# Tuning a minibinder against a plasmid maintenance system killer protein

The surface covered by this binder was a mostly helical patch on the plasmid maintenance system killer protein from Pasteurellaceae. It ran from a pair of arginines, across glutamines and alanines, to a phenylalanine, a lysine and a short hydrophobic loop. All structures and binding outcomes here were computed, not measured.

Target sequence: MIMHFACPDTKRFFNGERFVRFISCERLAIRKLQQLNAATSLEFLTKLPNNKLETTLYNHVSYYNLKINEQWSLLFLWDHNSPTDVKLVDMKEV

Starting 65-residue minibinder: QSGLSAEEMLRRARELQEAAAPDNPEVAELREDFRELRSAAGEPPARVLVGQYYRRLLRVLRRAQ

Here is the predicted structure of the unmutated complex.
């Protein structure tokens, strides 16, 4: 279960609020957020065939990076069995 | 619905999707969501996702009526 969101827009988006800037990635981003929320291990995320899980420096911290498309990624940290500090990020702005 | 196993939900989902209009994009999207889970079938997180996708499929089909 996602324990913490890094920004309120990502939390509101996951809970069903529509965002104009997220429209191009909405369907796939929600699918990946649901997978992330269900995961109890990083291994589960890597077993799904369309997931690309990497690491990325973001604000001087090494985040897990679950790619959505060429522009968008989910960045998150991992604490025990839960994703934390989850955010949907425009990688063109990183 | 809370009493159904993941395997039973997958079977019912397949039957419901076969009965649905073939050009329904929300049903087609859910079919791909279910297909992605096959490589992790039997894992506890996959069973949770089957339940979530099954409930969404039922909502989509009710709206199509």
């Amino acid at each position: 279960m996602i324990m913490h969101f890094a920004c309120p827009d990502t939390k509101r988006f996951f809970n069903g609020e529509r965002f104009v800037r997220f429209i191009s990635c909405e369907r796939l981003a929600i699918r990946k957020l649901q997978q992330l929320n269900a995961a109890t291990s990083l291994e589960f995320l890597t077993k799904l065939p369309n997931n690309k899980l990497e690491t990325t420096l973001y604000n001087h911290v090494s985040y897990y990076n679950l790619k959505i498309n060429e522009q968008w990624s989910l960045l998150f940290l991992w604490d025990h069995n839960s994703p934390t500090d989850v955010k949907l990020v425009d990688m063109k702005e990183v | 619905q809370s009493g159904l196993s993941a395997e039973e939900m997958l079977r019912r989902a397949r039957e419901l999707q076969e009965a649905a209009a073939p050009d329904n994009p929300e049903v087609a999207e859910l079919r791909e969501d279910f297909r992605e889970l096959r490589s992790a079938a039997g894992e506890p997180p996959a069973r949770v996702l089957v339940g979530q996708y099954y409930r969404r499929l039922l909502r989509v089909l009710r709206r199509a009526q």

The binder met this patch with helix 2, helix 3 and the loop between them. Each candidate was made by mutating the current lead, initially the starting design, and was compared with it.

## 1. P45A/R47E

Binder Pro45, at the start of helix 3, rested against target Ala38, Ala39 and Phe44, while binder Arg47 had no steady contact. The variant's affinity was estimated to be lower than that of the current lead, so it was dropped.

The new Ala45 still reached target Ala38 and Phe44 but not Ala39, and binder Glu47 found no partner. Either the smaller contact or the charge reversal could have been responsible.

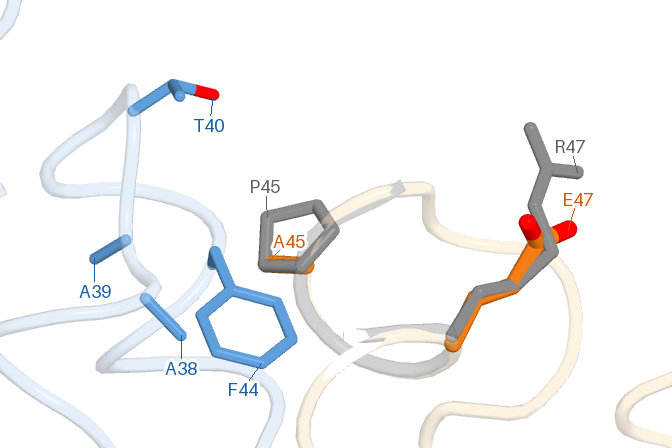
P45A/R47E with target Ala38, Ala39 and Phe44, showing old side chains in gray, new ones in orange and target residues in blue. Throughout, dashed lines are the polar contacts of just the one model drawn; the text counts only contacts that most of the models share.

## 2. L37V/E43L

Binder Leu37 in helix 2 touched target Leu48, and Glu43 in the binder's loop lay against target Phe44 and formed a salt bridge with Lys47. The computed verdict on L37V/E43L was a large loss.

No reliable binding arrangement emerged. Valine is a poorer helix former than leucine, and E43L removed a charge pair, so both were plausible causes.

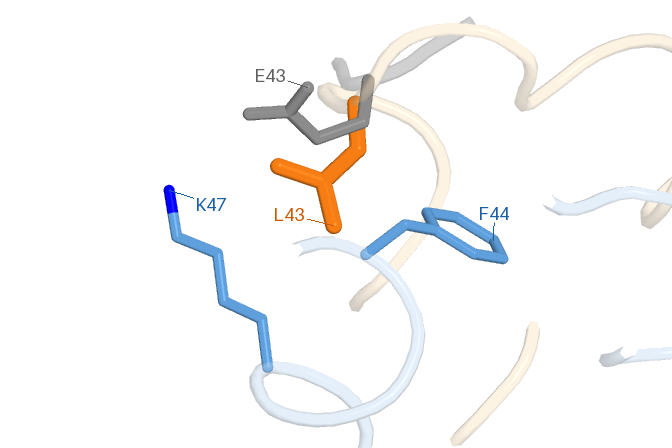
E43L beside target Phe44 and Lys47.

## 3. E29W/L37F

In the binder's helix 2, Glu29 leaned on target Arg27 and Leu37 on target Leu48. Predicted binding after E29W/L37F was reduced.

Both aromatic replacements kept the same partners, while binder Glu36 lost its contact with target Pro49. The rings apparently added bulk without reaching anything new, and E29W removed an acid beside an arginine.

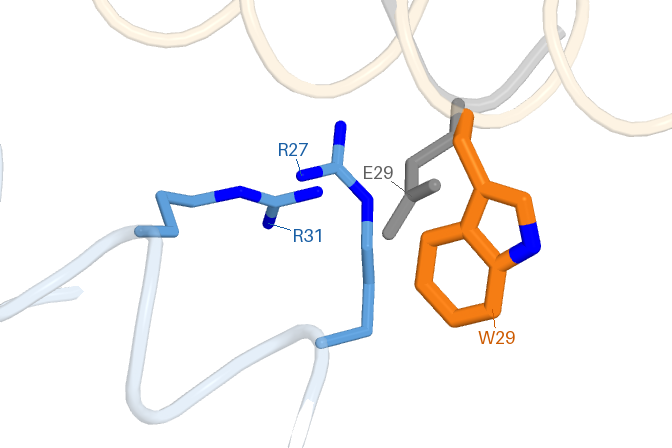
E29W with target Arg27 and Arg31.

## 4. Q17M/E43D/P45A

Binder Gln17 in helix 1 had no lasting target contact. Binder Glu43 engaged target Phe44 and Lys47, and binder Pro45 covered target Ala38, Ala39 and Phe44. With these mutations, the binder was expected to bind more strongly, and this candidate became the current lead.

On the binder, Met17 stayed out of contact, Asp43 kept target Phe44 but lost the salt bridge, and Ala45 met target Ala38 and Phe44. Binder Glu32 and Glu36 gained hydrogen bonds to target Asn50, and Glu36 also picked up target Leu48 while losing a salt bridge to Lys32. The binder may have settled into a better fit, but P45A had also appeared in a losing candidate, and no single mutation could take the credit.

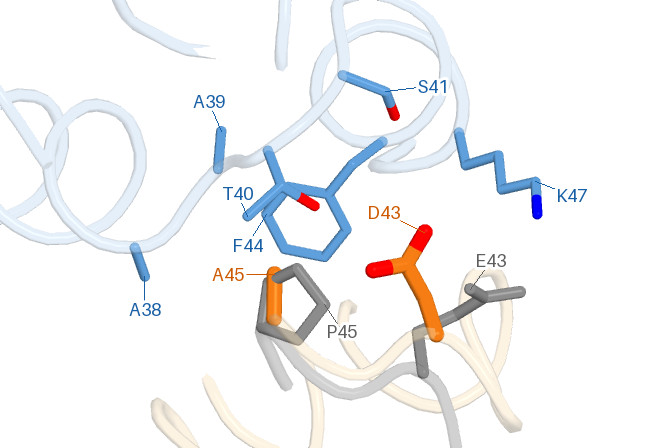
P45A and E43D with target Ala38, Ala39, Phe44 and Lys47.

## 5. E36L/A46M

Binder Glu36 in helix 2 hydrogen-bonded to target Gln35 and Asn50 and lay along Leu48 and Pro49. Binder Ala46 in helix 3 only grazed target Phe44. Modelled binding with E36L/A46M worsened sharply.

The binder could not be placed with confidence. Leucine cannot make glutamate's side-chain hydrogen bonds, and methionine may have been too long for the space beside the phenylalanine.

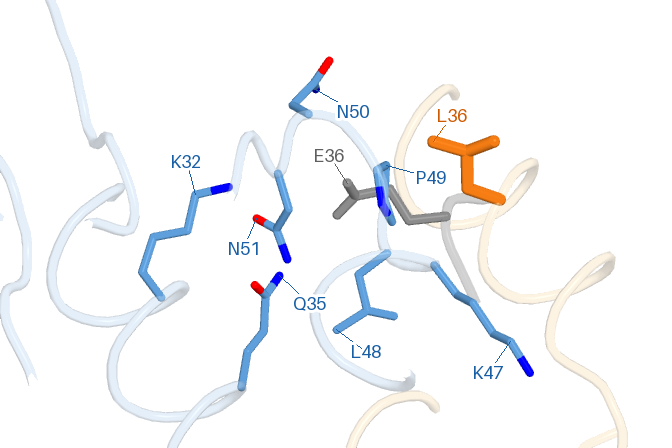
E36L among target Gln35, Leu48, Pro49 and Asn50.

## 6. A40L/Y53D

Ala40 in the binder's loop touched target Phe44 and Lys47, while Tyr53 in its helix 3 just brushed target Gln35. In the A40L/Y53D variant, the predicted bond with the target was stronger, and both mutations were carried forward.

The new Leu40 lay against target Lys47 and Leu48, and Asp53 formed a salt bridge with target Arg31, although several contacts with target Asn50 disappeared. A larger hydrophobic side chain and a new charge pair could each have helped.

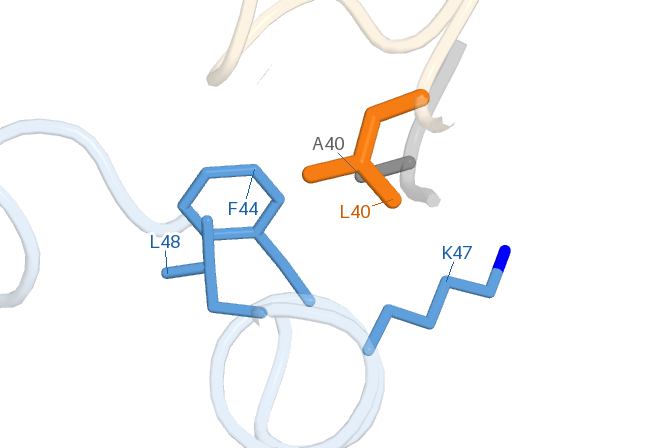
A40L with target Phe44, Lys47 and Leu48.

## 7. A45P/Q52T

In the binder's helix 3, Ala45 sat against target Ala38 and Phe44, and Gln52 made slight contact with target Gln34. The variant's affinity was estimated to be far below that of the current lead.

No dependable complex was predicted. The starting design had accommodated Pro45, so proline was not an obvious sole culprit. Threonine branches close to the backbone and may have weakened the helix.

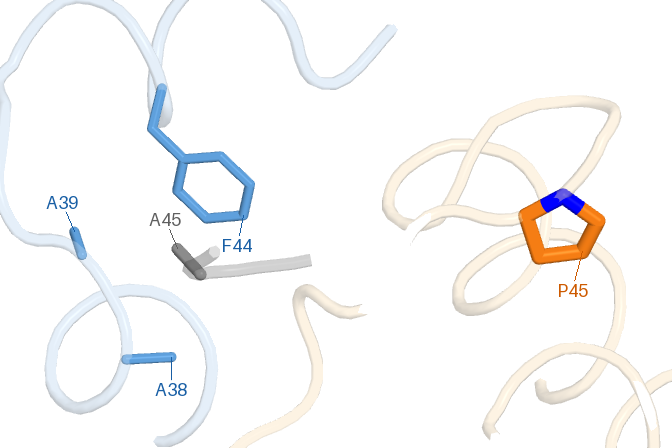
A45P laid onto the earlier design's pose, with target Ala38, Ala39 and Phe44.

## 8. E29D/E36V/V48I

Binder Glu29 paired with target Arg27, and binder Val48 in helix 3 touched target Ala38. Binder Glu36 had a salt bridge to target Arg31, a hydrogen bond to Gln35 and contacts with Leu48 and Pro49. The predicted verdict was a heavy loss.

The new Val36 kept only the nonpolar contacts, Asp29 merely skimmed target Arg31, and Ile48 stayed on target Ala38. Other contacts shifted too, but the missing polar interactions seemed the likeliest cause.

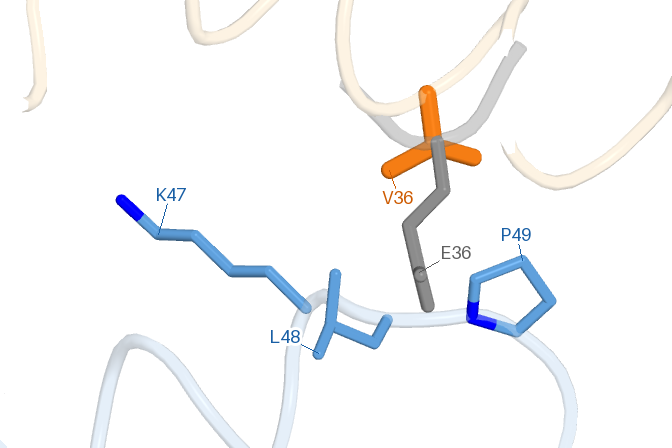
E36V with target Lys47, Leu48 and Pro49, the old binder laid onto the new pose.

## 9. E36D/L40Y

Binder Glu36 spanned target Arg31, Gln35, Leu48 and Pro49, while binder Leu40 rested on target Lys47 and Leu48. Binding after E36D/L40Y was predicted to be much reduced.

The new Tyr40 kept both partners and added a hydrogen bond to the backbone of target Lys47, but Asp36 retained only target Pro49. Aspartate has glutamate's charge with one less methylene, which suggested that reach mattered here.

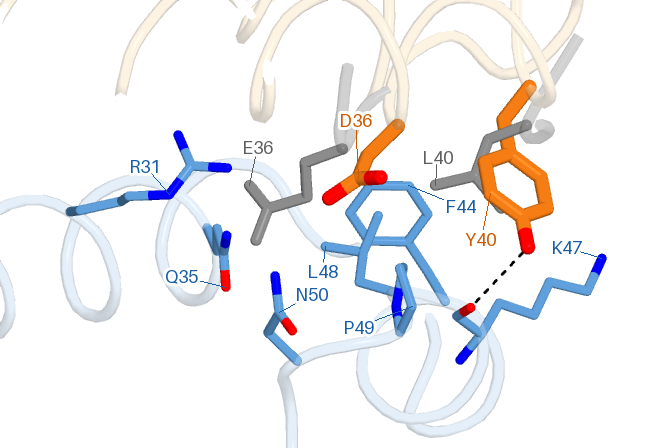
E36D/L40Y with target Arg31, Gln35, Lys47, Leu48 and Pro49.

## 10. R38L/L40F/D53Y

In the binder's loop, Arg38 had no regular partner and Leu40 touched target Lys47 and Leu48. Binder Asp53 paired with target Arg31. Mutated this way, the binder was expected to bind far less strongly.

Its position on the target was uncertain. Restoring Tyr53 removed an acid facing the arginine, a plausible cost, though the loop mutations could also have contributed.

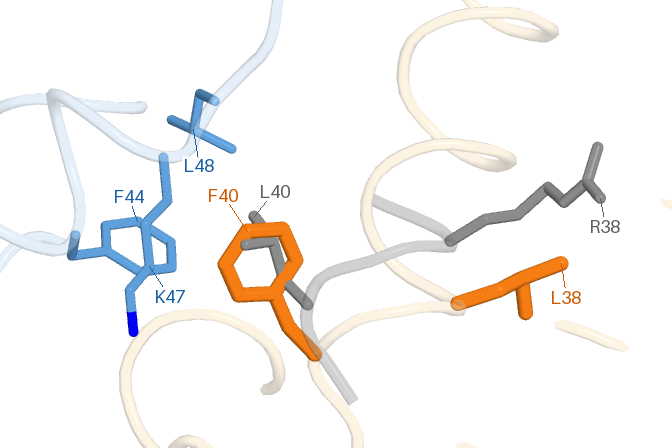
L40F and R38L with target Phe44, Lys47 and Leu48.

## 11. D33E/L37F

Binder Asp33 in helix 2 lay against target Arg31 in a salt bridge, and binder Leu37 lightly touched target Arg31 and Leu48. Computed binding with D33E/L37F worsened greatly.

The new Glu33 preserved the salt bridge and Phe37 contacted target Leu48, which binder Glu36 gave up while gaining a hydrogen bond to target Asn50. Crowding was possible, but the contacts did not explain so large a drop.

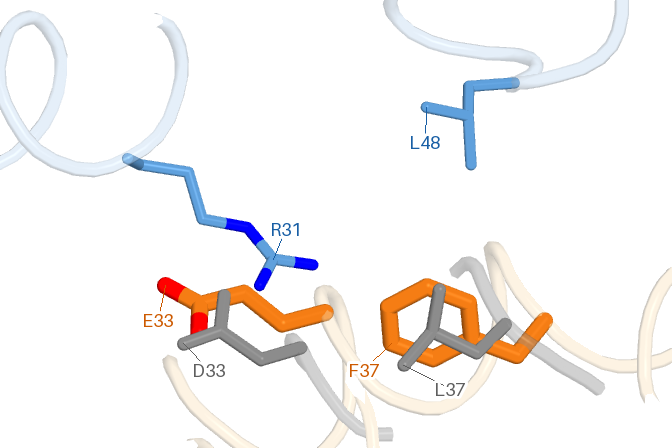
D33E/L37F beside target Arg31 and Leu48.

## 12. D33Q/L40Y/D53E

Binder Asp33 and Asp53 both formed salt bridges with target Arg31, and binder Leu40 met target Lys47 and Leu48. In this variant, the modelled association was far weaker than in the current lead.

There was no trustworthy arrangement to inspect. Neutralizing one acid and lengthening another may have upset the cluster around the arginine, and the tyrosine could have added to the cost.

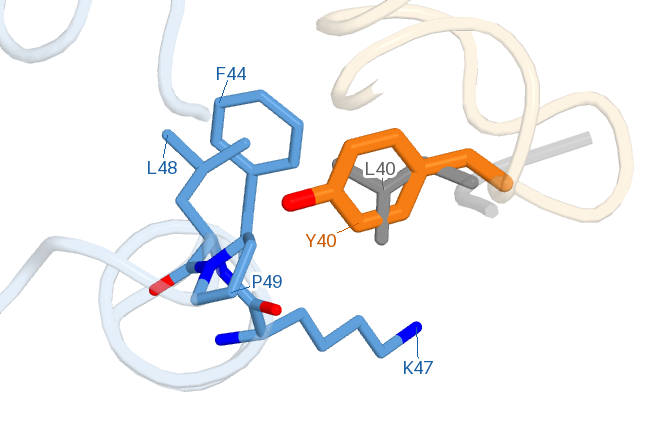
L40Y with target Phe44, Lys47, Leu48 and Pro49.

## 13. A46S/L49I/D53P

Along the binder's helix 3, Ala46 touched target Phe44, Leu49 nestled among target Gln34, Gln35, Ala38 and Phe44, and Asp53 paired with target Arg31. Estimated affinity fell far short of the current lead's.

The prediction gave no clear binding mode. Proline removed the charge and probably distorted the helix, so the effects of the other two mutations could not be judged.

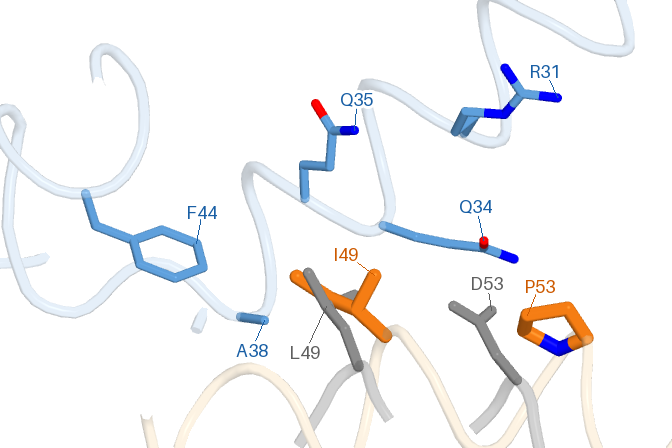
L49I and D53P with target Arg31, Gln34, Gln35, Ala38 and Phe44.

## 14. A20G/L37D

Binder Ala20 sat in a loop without steady target contact, while binder Leu37 grazed target Arg31 and Leu48. The computed verdict on A20G/L37D was a large loss.

The new Gly20 remained out of contact, and Asp37 gained a salt bridge to target Arg31. Hydrogen bonds appeared elsewhere too, but binder Ala45 lost target Ala38 and binder Leu49 lost target Phe44. The polar gains apparently did not repay the lost hydrophobic packing, and glycine may also have loosened the fold.

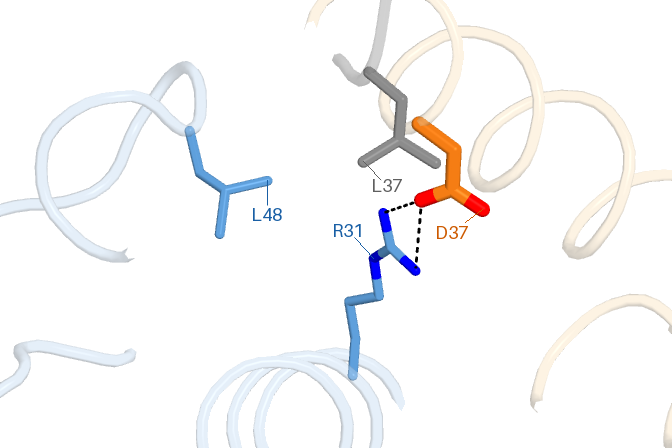
L37D beside target Arg31 and Leu48.

## 15. L37D/D53W

Binder Leu37 made marginal contact with target Arg31 and Leu48, and binder Asp53 bridged to the same arginine. Predicted binding after L37D/D53W was greatly reduced.

No convincing complex resulted. An acid at binder position 37 seemingly could not stand in for the one at 53, at least with a bulky tryptophan there.

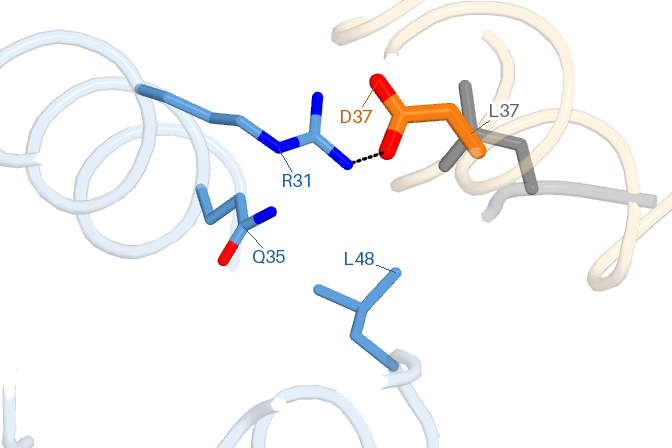
L37D with target Arg31, Gln35 and Leu48.

## 16. S2P/S39G

Binder Ser2 lay near the N-terminus and Ser39 in the loop after helix 2, and neither held a steady target contact in the current lead. With S2P/S39G, the binder was expected to bind more strongly, and both mutations were kept.

Neither new residue engaged the target, and binder Leu40 lost its contact with target Leu48, so the contacts did not explain the gain. Altered backbone preferences were one possibility.

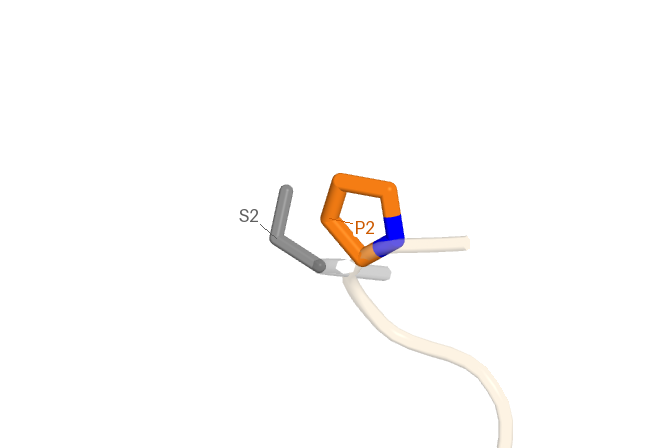
S2P, with no target residue close enough to be drawn.

## What this target wants from a binder

Candidate 16 was the best overall. It carried S2P/Q17M/S39G/A40L/E43D/P45A/Y53D, had a confidently modelled interface, and was predicted to bind far better than the starting design.

Final sequence: QPGLSAEEMLRRARELMEAAAPDNPEVAELREDFRELRGLAGDPAARVLVGQDYRRLLRVLRRAQ

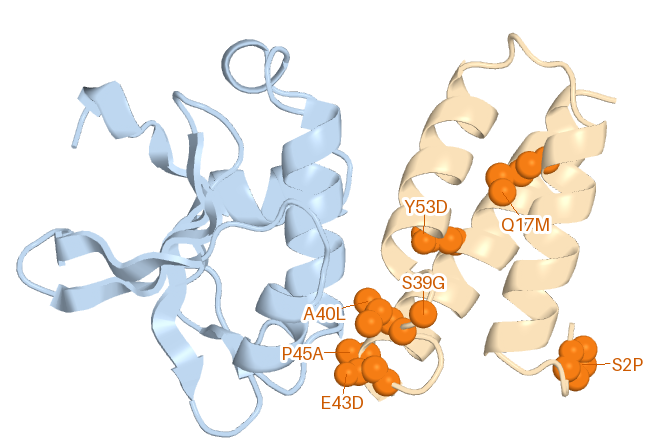
The final complex, with the target in pale blue, the binder in pale orange and side chains that differ from the start as orange spheres.

The predictions favored acids facing the target's arginines. Binder Asp33, Glu36 and Asp53 all formed salt bridges with target Arg31, while binder Asp33 and Glu29 also engaged target Arg27. Binder position 36 appeared to need both the length and the polar tip of glutamate, which reached target Gln35 as well.

On the nonpolar side, they favored compact aliphatic residues. Binder Ala45, Ala46, Val48 and Leu49 together covered target Ala38 and Phe44. In the binder's loop, Leu40 rested on target Lys47, and Asp43 touched target Phe44 and, in the final model, paired with that lysine.

The predictions disfavored every candidate that replaced binder Asp33, Glu36 or Asp53, even with another acid. The same held for replacing Leu37 or putting an aromatic ring at position 40. Because mutations always came in groups, these preferences describe patterns across candidates and remain inferences for any single position.